# Mutating a nanobody against a STAS/SEC14 domain-containing protein

The target is a STAS/SEC14 domain-containing protein from a BD1-7 clade bacterium.

Target sequence: MPVLFDWESEKILRVRYYDIISGDDAVDASLRMSSDPRFDDLRGGIIDTIDISENIADITHIEKLVAISRVMSKSNPRIRNAIVLNEDETTGALAALYTFLGNELVWDVEMFHTMTDARSWVMDH

Starting nanobody, numbered sequentially along the chain: QVKLEESGGGLVQAGGSLRLSCAASGSTLEILEMGWFRQAPGKEREFVADIRPRSKRTYYADSVKGRFTIYRDNYKNTVYLQMNSLKPEDTAVYYCNADVPGEEYAYWGQGTQVTVSS

The two are predicted to dock like this:
């Protein structure tokens, strides 16, 4: 599965997607995060899509992610999630759809073009 | 499995330079995402720099941009962090980490101490 978790600190998790990503990969990653005992202390998520070569997820997968996020956000409402985009237009469109469909989530979700901006935003509360 | 070993830390005066090394074993370096983090006493571990596989794109924390350079030597299976114009606030334990394709979690080294005196 081309998803890797990098717990950069007790409060910051970077979820890095690479190569070819399916929607099931993203759903599985969300479930992995929610079941991790460190989840309660998490404050900043970095969704790193820089190394994705192809994204084959669809709208159905985004709806599932929003539903999972809704449950997770009630369990830990104090997370900021930064999505770091690459040049792949499909990934950008799916990220925008997630943000739109999840507008009622307690979490702050924002899209960035650089890791530097994303890290600054996640650490700024 | 992958093992990361940092070296090159030490005591240096402000304005000085050091080069940290992170030697990887158990995997080919060019397919890894490699990075450096640091932790000062009483603070959370923070990102310093990373280098992406194949494309060799690099990213830096704002606090080190222009002073630090990350690069890799695939022949020696080693990632370096060249640290120039060091400041006392750069004092920390520096950790190397690696994202290994097919693994669930990143690997971390044991760290190397950098101390910058004024």
């Amino acid at each position: 599965m081309p998803v890797l978790f990098d717990w950069e600190s007790e409060k910051i998790l970077r979820v890095r997607y690479y190569d070819i990503i399916s929607g099931d990969d993203a759903v599985d990653a969300s479930l992995r995060m929610s079941s991790d005992p460190r989840f309660d202390d998490l404050r900043g998520g970095i969704i790193d899509t820089i190394d994705i070569s192809e994204n084959i997820a669809d709208i159905t997968h985004i709806e599932k992610l929003v539903a999972i996020s809704r449950v997770m956000s009630k369990s830990n409402p104090r997370i900021r999630n930064a999505i770091v985009l690459n040049e792949d237009e499909t990934t950008g469109a799916l990220a925008a759809l997630y943000t739109f469909l999840g507008n009622e989530l307690v979490w702050d979700v924002e899209m960035f073009h650089t890791m530097t901006d994303a890290r600054s935003w996640v650490m700024d509360h | 499995q992958v093992k990361l070993e940092e070296s090159g830390g030490g005591l240096v005066q402000a304005g000085g330079s050091l080069r940290l090394s992170c030697a990887a074993s158990g995997s080919t370096l060019e397919i890894l995402e490699m990075g450096w983090f640091r932790q000062a006493p009483g603070k959370e571990r923070e990102f310093v720099a990373d280098i992406r596989p194949r494309s060799k794109r690099t990213y830096y924390a704002d606090s080190v941009k222009g002073r630090f350079t990350i690069y890799r030597d695939n022949y020696k299976n080693t990632v370096y962090l060249q640290m120039n114009s060091l400041k006392p606030e750069d004092t920390a334990v520096y950790y190397c980490n690696a994202d290994v394709p097919g693994e669930e979690y990143a690997y971390w080294g044991q760290g190397t101490q950098v101390t910058v005196s004024s």

None of these binders has been made or tested, so every structure and binding effect is a prediction.

## E104->D, Y105->R and A106->M

Q: Which way does binding move with E104->D, Y105->R and A106->M in CDR3?

A: Sharply downward, by prediction, so the starting design remains the incumbent, the best so far. Originally, binder E104 and A106 hydrogen-bond backbone to backbone with target strand residue F5, while Y105 lies against target F5 and W7. The variant cannot be placed reliably. Losing the aromatic ring or crowding the strand could each be responsible.

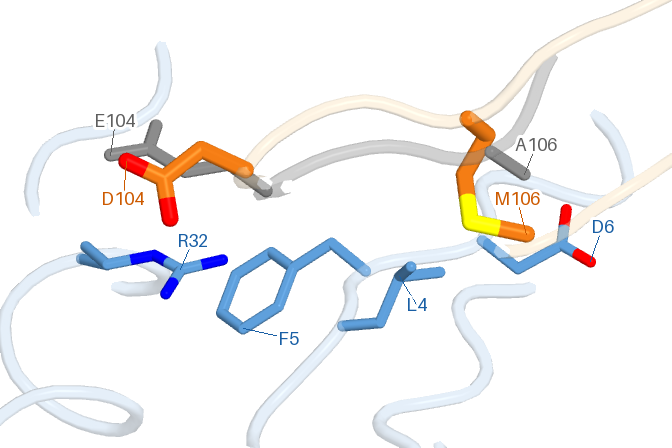
A106->M and E104->D overlaid on the earlier pose near target L4, F5, D6 and R32, with old side chains gray, new ones orange and target residues blue. Each close-up shows one of several predicted models, with close polar atoms joined by dashes; a bond that most other predictions lack is treated as absent in the text.

## Y59->L

Q: Is Y59->L in CDR2 tolerated without loss of affinity?

A: No, predicted affinity falls steeply. Binder Y59 rests on the target's hydrophobic I50 and M115, and with leucine no dependable pose emerges. Since this is the only mutation, greasiness alone seems insufficient here: tyrosine's reach, flat ring or hydroxyl probably matters.

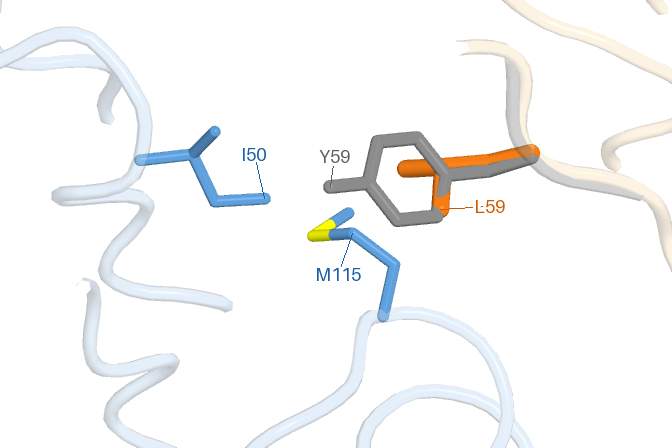
Y59->L overlaid on the earlier pose beside target I50 and M115.

## G102->S and A106->L

Q: In your opinion, do G102->S and A106->L in CDR3 push affinity up or down?

A: Far down, the prediction says. The backbone of binder G102 hydrogen-bonds to target Y18, and A106 sits against target D6. Both mutations add bulk, and the variant's placement is uncertain. Serine may restrict a bend that glycine allows, or leucine may crowd the strand.

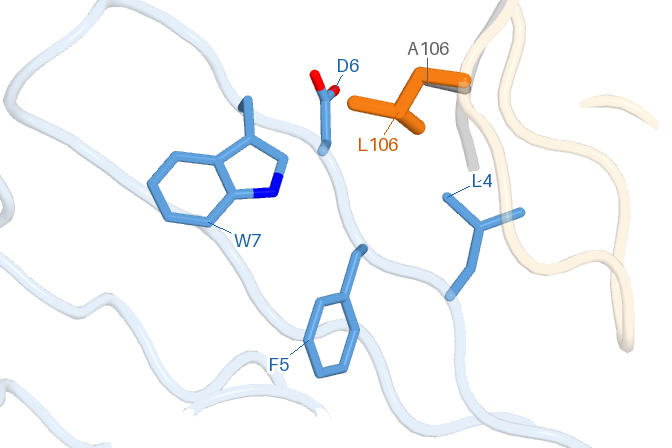
A106->L overlaid on the earlier pose near target L4, F5, D6 and W7.

## E33->R and V100->A

Q: Relative to the incumbent, is the variant with E33->R and V100->A a tighter or looser binder?

A: Much looser, as modelled, with no reliable pose. Binder E33, in CDR1, forms a salt bridge with target R14 and touches R16, whereas V100, in CDR3, only grazes target L4. Repulsion between the new arginine and the target's arginines is the likelier cause, though it is not isolated.

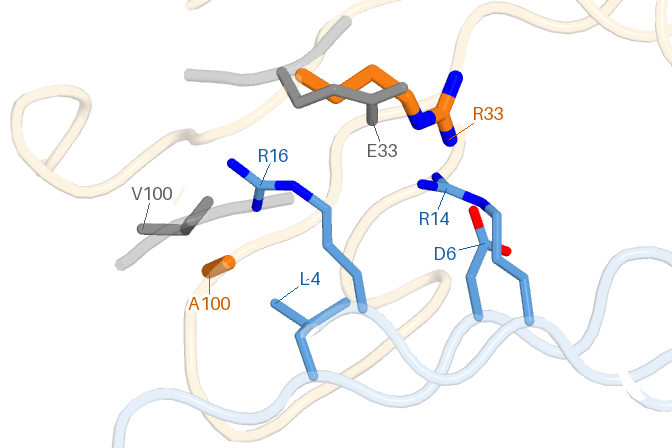
E33->R and V100->A overlaid on the earlier pose near target L4, D6, R14 and R16.

## D99->P and E104->P

Q: In which direction do D99->P and E104->P in CDR3 shift binding?

A: Upward: predicted binding improves, and this variant becomes the incumbent. Binder D99 forms salt bridges with target R14 and R16 but sits near the like-charged D6. P99 gives up the charge and nestles against target L4 and D6. P104 keeps only light contact, losing the backbone bond to target F5.

Meanwhile, binder E33 gains a salt bridge to target R16, and binder L32 engages target R16 and Y18. The prolines may stiffen the loop and ease charge repulsion, but neither can be credited alone.

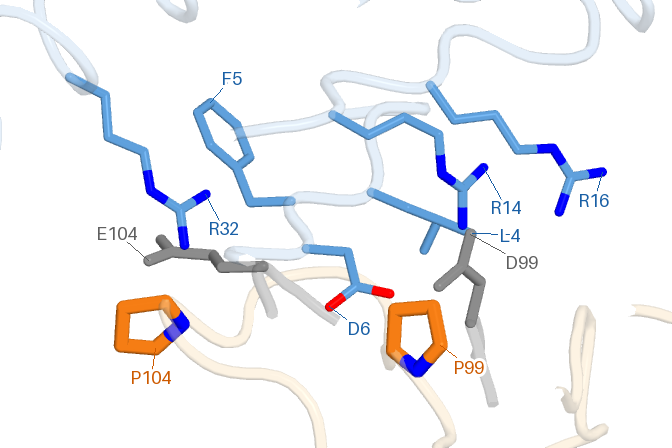
D99->P and E104->P with target L4, F5, D6, R14, R16 and R32.

## E33->D, E103->A and P104->E

Q: Can the binder take E33->D, E103->A and P104->E without losing affinity?

A: No, a large loss is predicted, and the pose becomes uncertain. In the incumbent, E33 pairs with target R14 and R16, and the E103 backbone bonds to target R32. The variant shortens the CDR1 acid, trims a CDR3 side chain and removes a newly adopted proline. The contacts do not reveal which matters.

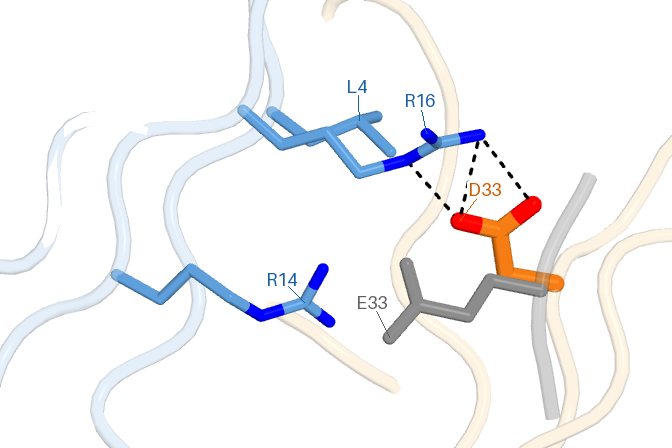
E33->D with target L4, R14 and R16.

## A106->P

Q: Would you expect A106->P in CDR3 to raise or lower affinity?

A: Lower it, according to the prediction, so alanine stays. Binder A106 touches target D6, and proline adds contact with L4. Binder P104 and Y105 also engage target F5 more, but binder L32 and R52 lose interactions with target R16. Proline has no backbone NH to offer a neighboring strand, which may count against it, although the mixed contacts leave the cause unclear.

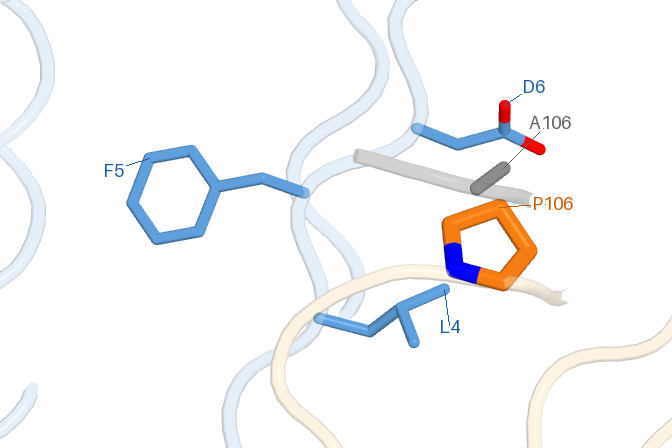
A106->P with target L4, F5 and D6.

## E33->D, D50->Y and Y59->M

Q: Do E33->D, D50->Y and Y59->M give a tighter or looser binder than the incumbent?

A: Far looser, by prediction, and no trustworthy pose appears. Binder D50, in CDR2, lightly touches target R14, so tyrosine replaces a complementary charge with bulk. Methionine removes the binder's ring from target I50 and M115, as leucine did earlier. Either could hurt, and the shorter acid at 33 cannot be judged separately.

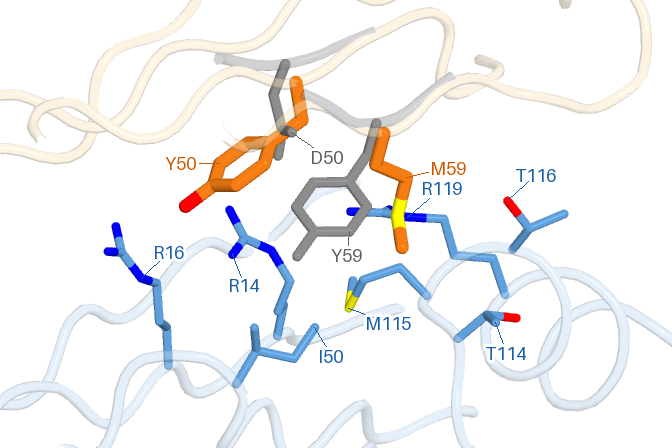
Y59->M and D50->Y overlaid on the earlier pose near target R14, R16, I50, M115 and T116.

## P101->W

Q: How does binding respond to P101->W in CDR3?

A: It improves in the prediction, making this the new incumbent. Binder P101 touches target L4, while tryptophan lies against Y18 and hydrogen-bonds to D19 in a target loop. Binder L32 trades its backbone bond with target R16 for close contact. Covering the Y18 ring with a nonpolar side chain plausibly contributes to the gain.

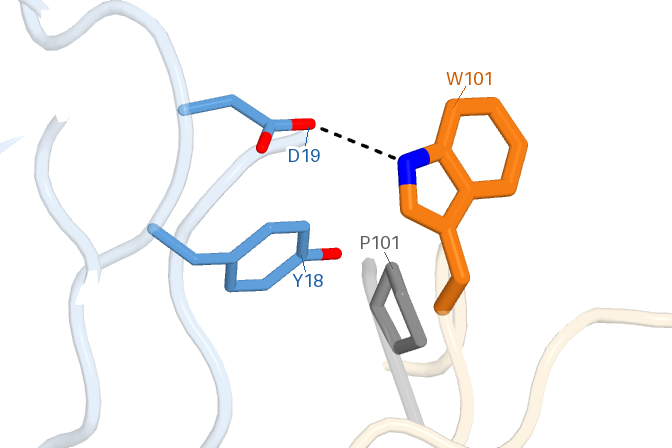
P101->W beside target Y18 and D19, with the old binder overlaid on the new pose.

## G102->D and Y105->K

Q: Does affinity survive G102->D and Y105->K in CDR3?

A: No, computed affinity drops heavily, and the variant has no convincing placement. Binder G102 bonds through its backbone to target Y18, and Y105 covers target F5 and W7. Aspartate probably restricts the loop, while lysine seems a poor substitute for a ring on that aromatic surface. Their effects cannot be separated.

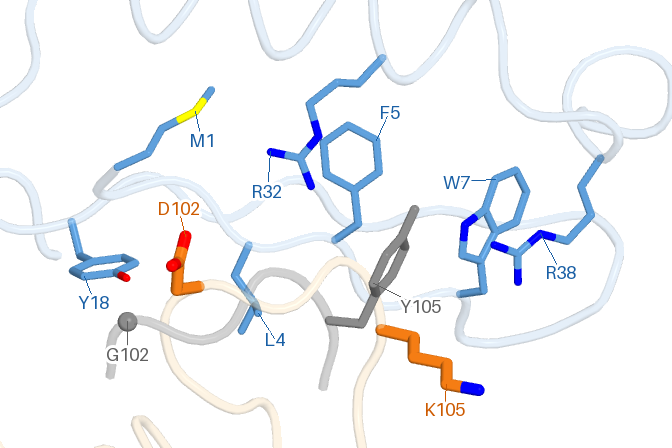
Y105->K and G102->D with target L4, F5, W7, Y18 and R32.

## E33->D, R52->Y and W101->V

Q: What is your view of E33->D, R52->Y and W101->V: does affinity go up or down?

A: Up, as predicted, and all three mutations pass into the incumbent. Binder R52, in CDR2, forms salt bridges with target D48 and D51 but lies near the like-charged R14 and R16. Y52 hydrogen-bonds to target R14 and D48 and fits against R16, I50 and M115. A neutral ring with a hydroxyl appears well suited to this mixed patch, though its share is not isolated.

Binder D33 keeps the salt bridges to target R14 and R16, so aspartate is workable here despite appearing in earlier losing variants. V101 retains contact with target Y18 without the bond to D19, suggesting that bond is dispensable.

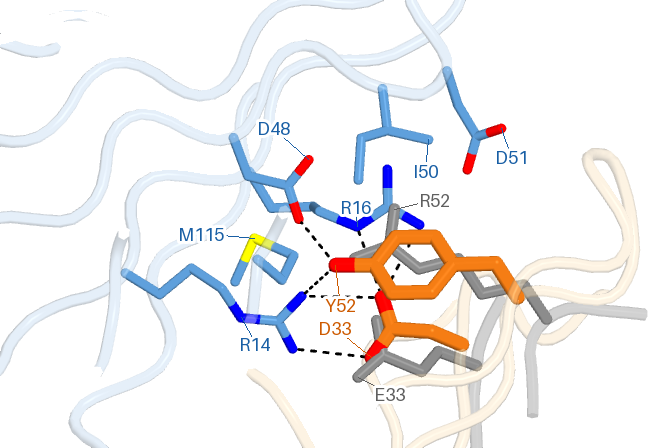
R52->Y and E33->D with target R14, R16, D48, I50, D51 and M115.

## R54->K, E103->Y and Y105->T

Q: Is the binder tighter or looser with R54->K, E103->Y and Y105->T?

A: Much looser in the model. In CDR2, K54 still touches target D51 but loses arginine's salt bridge to D19. In CDR3, Y103 is as marginal a contact as E103, and T105 merely brushes target L4 and F5 where tyrosine covers F5 and W7. The lost ion pair and lost aromatic contact could both contribute.

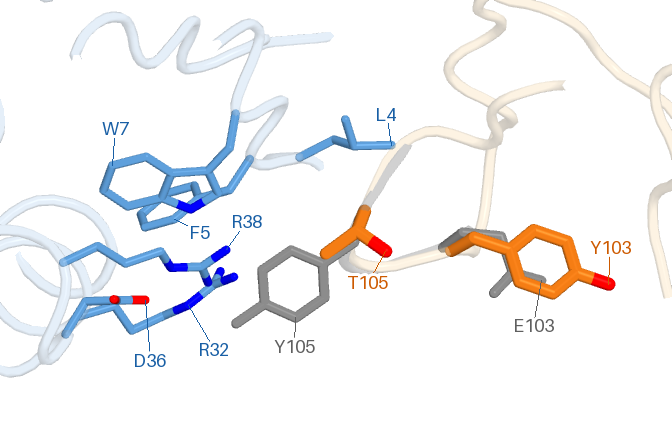
Y105->T and E103->Y with target L4, F5, W7, R32, D36 and R38.

## Y52->L, Y59->F and Y105->H

Q: Which direction does binding take with Y52->L, Y59->F and Y105->H?

A: Steeply downward, the prediction indicates, with no reliable pose. Leucine cannot make binder Y52's hydrogen bonds to target R14 and D48. Phenylalanine drops the hydroxyl from Y59, which rests on target I50, T114 and M115. Histidine offers target F5 and W7 a smaller, more polar ring. No single mutation can be blamed.

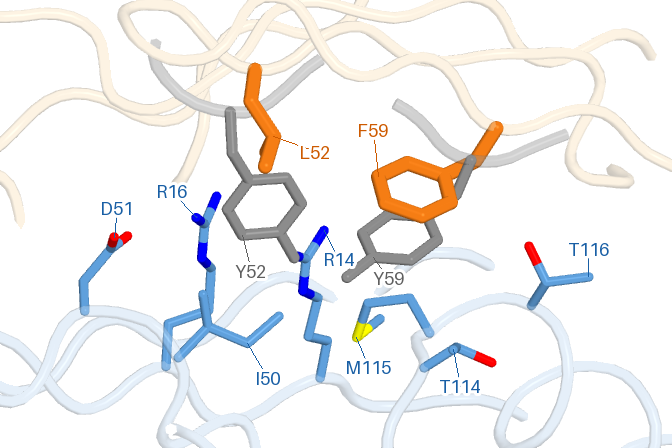
Y52->L and Y59->F with target R14, R16, I50, T114 and M115.

## P104->I and Y105->L

Q: Are P104->I and Y105->L in CDR3 accepted at no cost in affinity?

A: No, the predicted cost is large. In this incumbent, the P104 backbone bonds to target F5 and R32, but I104 keeps only the F5 bond. Binder L105 touches target F5 but no longer W7. A more flexible loop and poorer aromatic coverage are both plausible explanations.

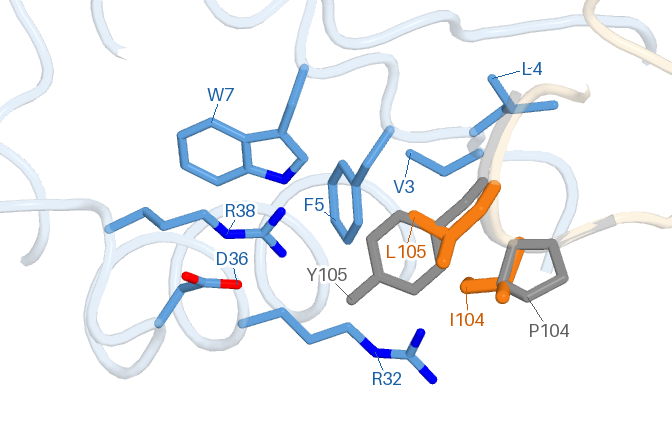
Y105->L and P104->I with target L4, F5, W7 and R32.

## D33->Y, S55->F and Y59->R

Q: Do you think D33->Y, S55->F and Y59->R move affinity up or down?

A: Far down, by prediction, and the nanobody docks differently. Binder Y33 meets target V71 and M72 instead of R14 and R16. In CDR2, F55 meets target L31 and R32, whereas serine skims I50 and D51. Binder R59 leaves the target's I50 and M115 and only grazes S34 to D36. Removing the acid and the tyrosine together probably undermines the original site.

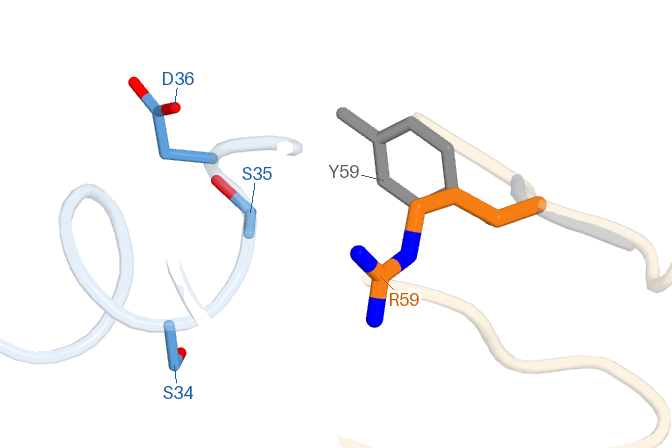
Y59->R near target S34, S35 and D36, with the old binder overlaid on the new pose.

## The final design

The best design differs from the start by E33->D, R52->Y, D99->P, P101->V and E104->P. It is predicted to bind far better, with a confidently modelled interface.

Final sequence: QVKLEESGGGLVQAGGSLRLSCAASGSTLEILDMGWFRQAPGKEREFVADIYPRSKRTYYADSVKGRFTIYRDNYKNTVYLQMNSLKPEDTAVYYCNAPVVGEPYAYWGQGTQVTVSS

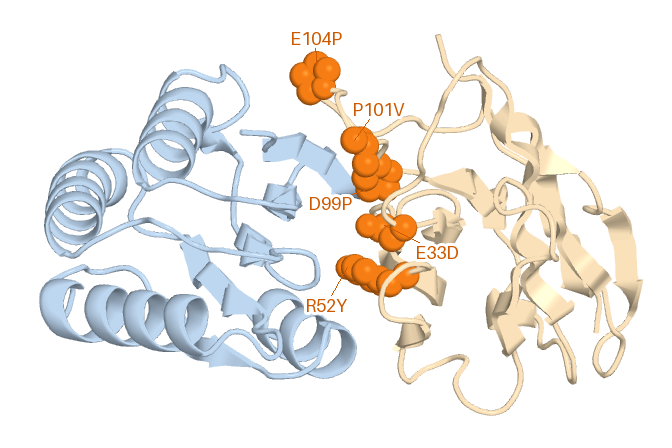
The whole final complex, with the target pale blue, the binder pale orange and side chains that differ from the start as orange spheres.

## What this target wants

Along the target strand from L4 to E8, the predictions favor a CDR3 that pairs backbone to backbone with F5. That loop has prolines at 99 and 104, tyrosine at 105 against target F5 and W7, and a small alanine at 106. Near target Y18, they favor tryptophan or valine at binder 101, followed by glycine.

Across the rest of the site, they favor an acid at binder 33 for target R14 and R16, tyrosine at 52 between those arginines and D48, arginine at 54 for target D19, and tyrosine at 59 over target I50 and M115.

The predictions argue most directly against leucine at binder 59 and proline at 106, each tried alone. With less certainty, because the mutations came in groups, they disfavor losing the acid at 33, replacing Y105, or adding bulk at 102 or 106.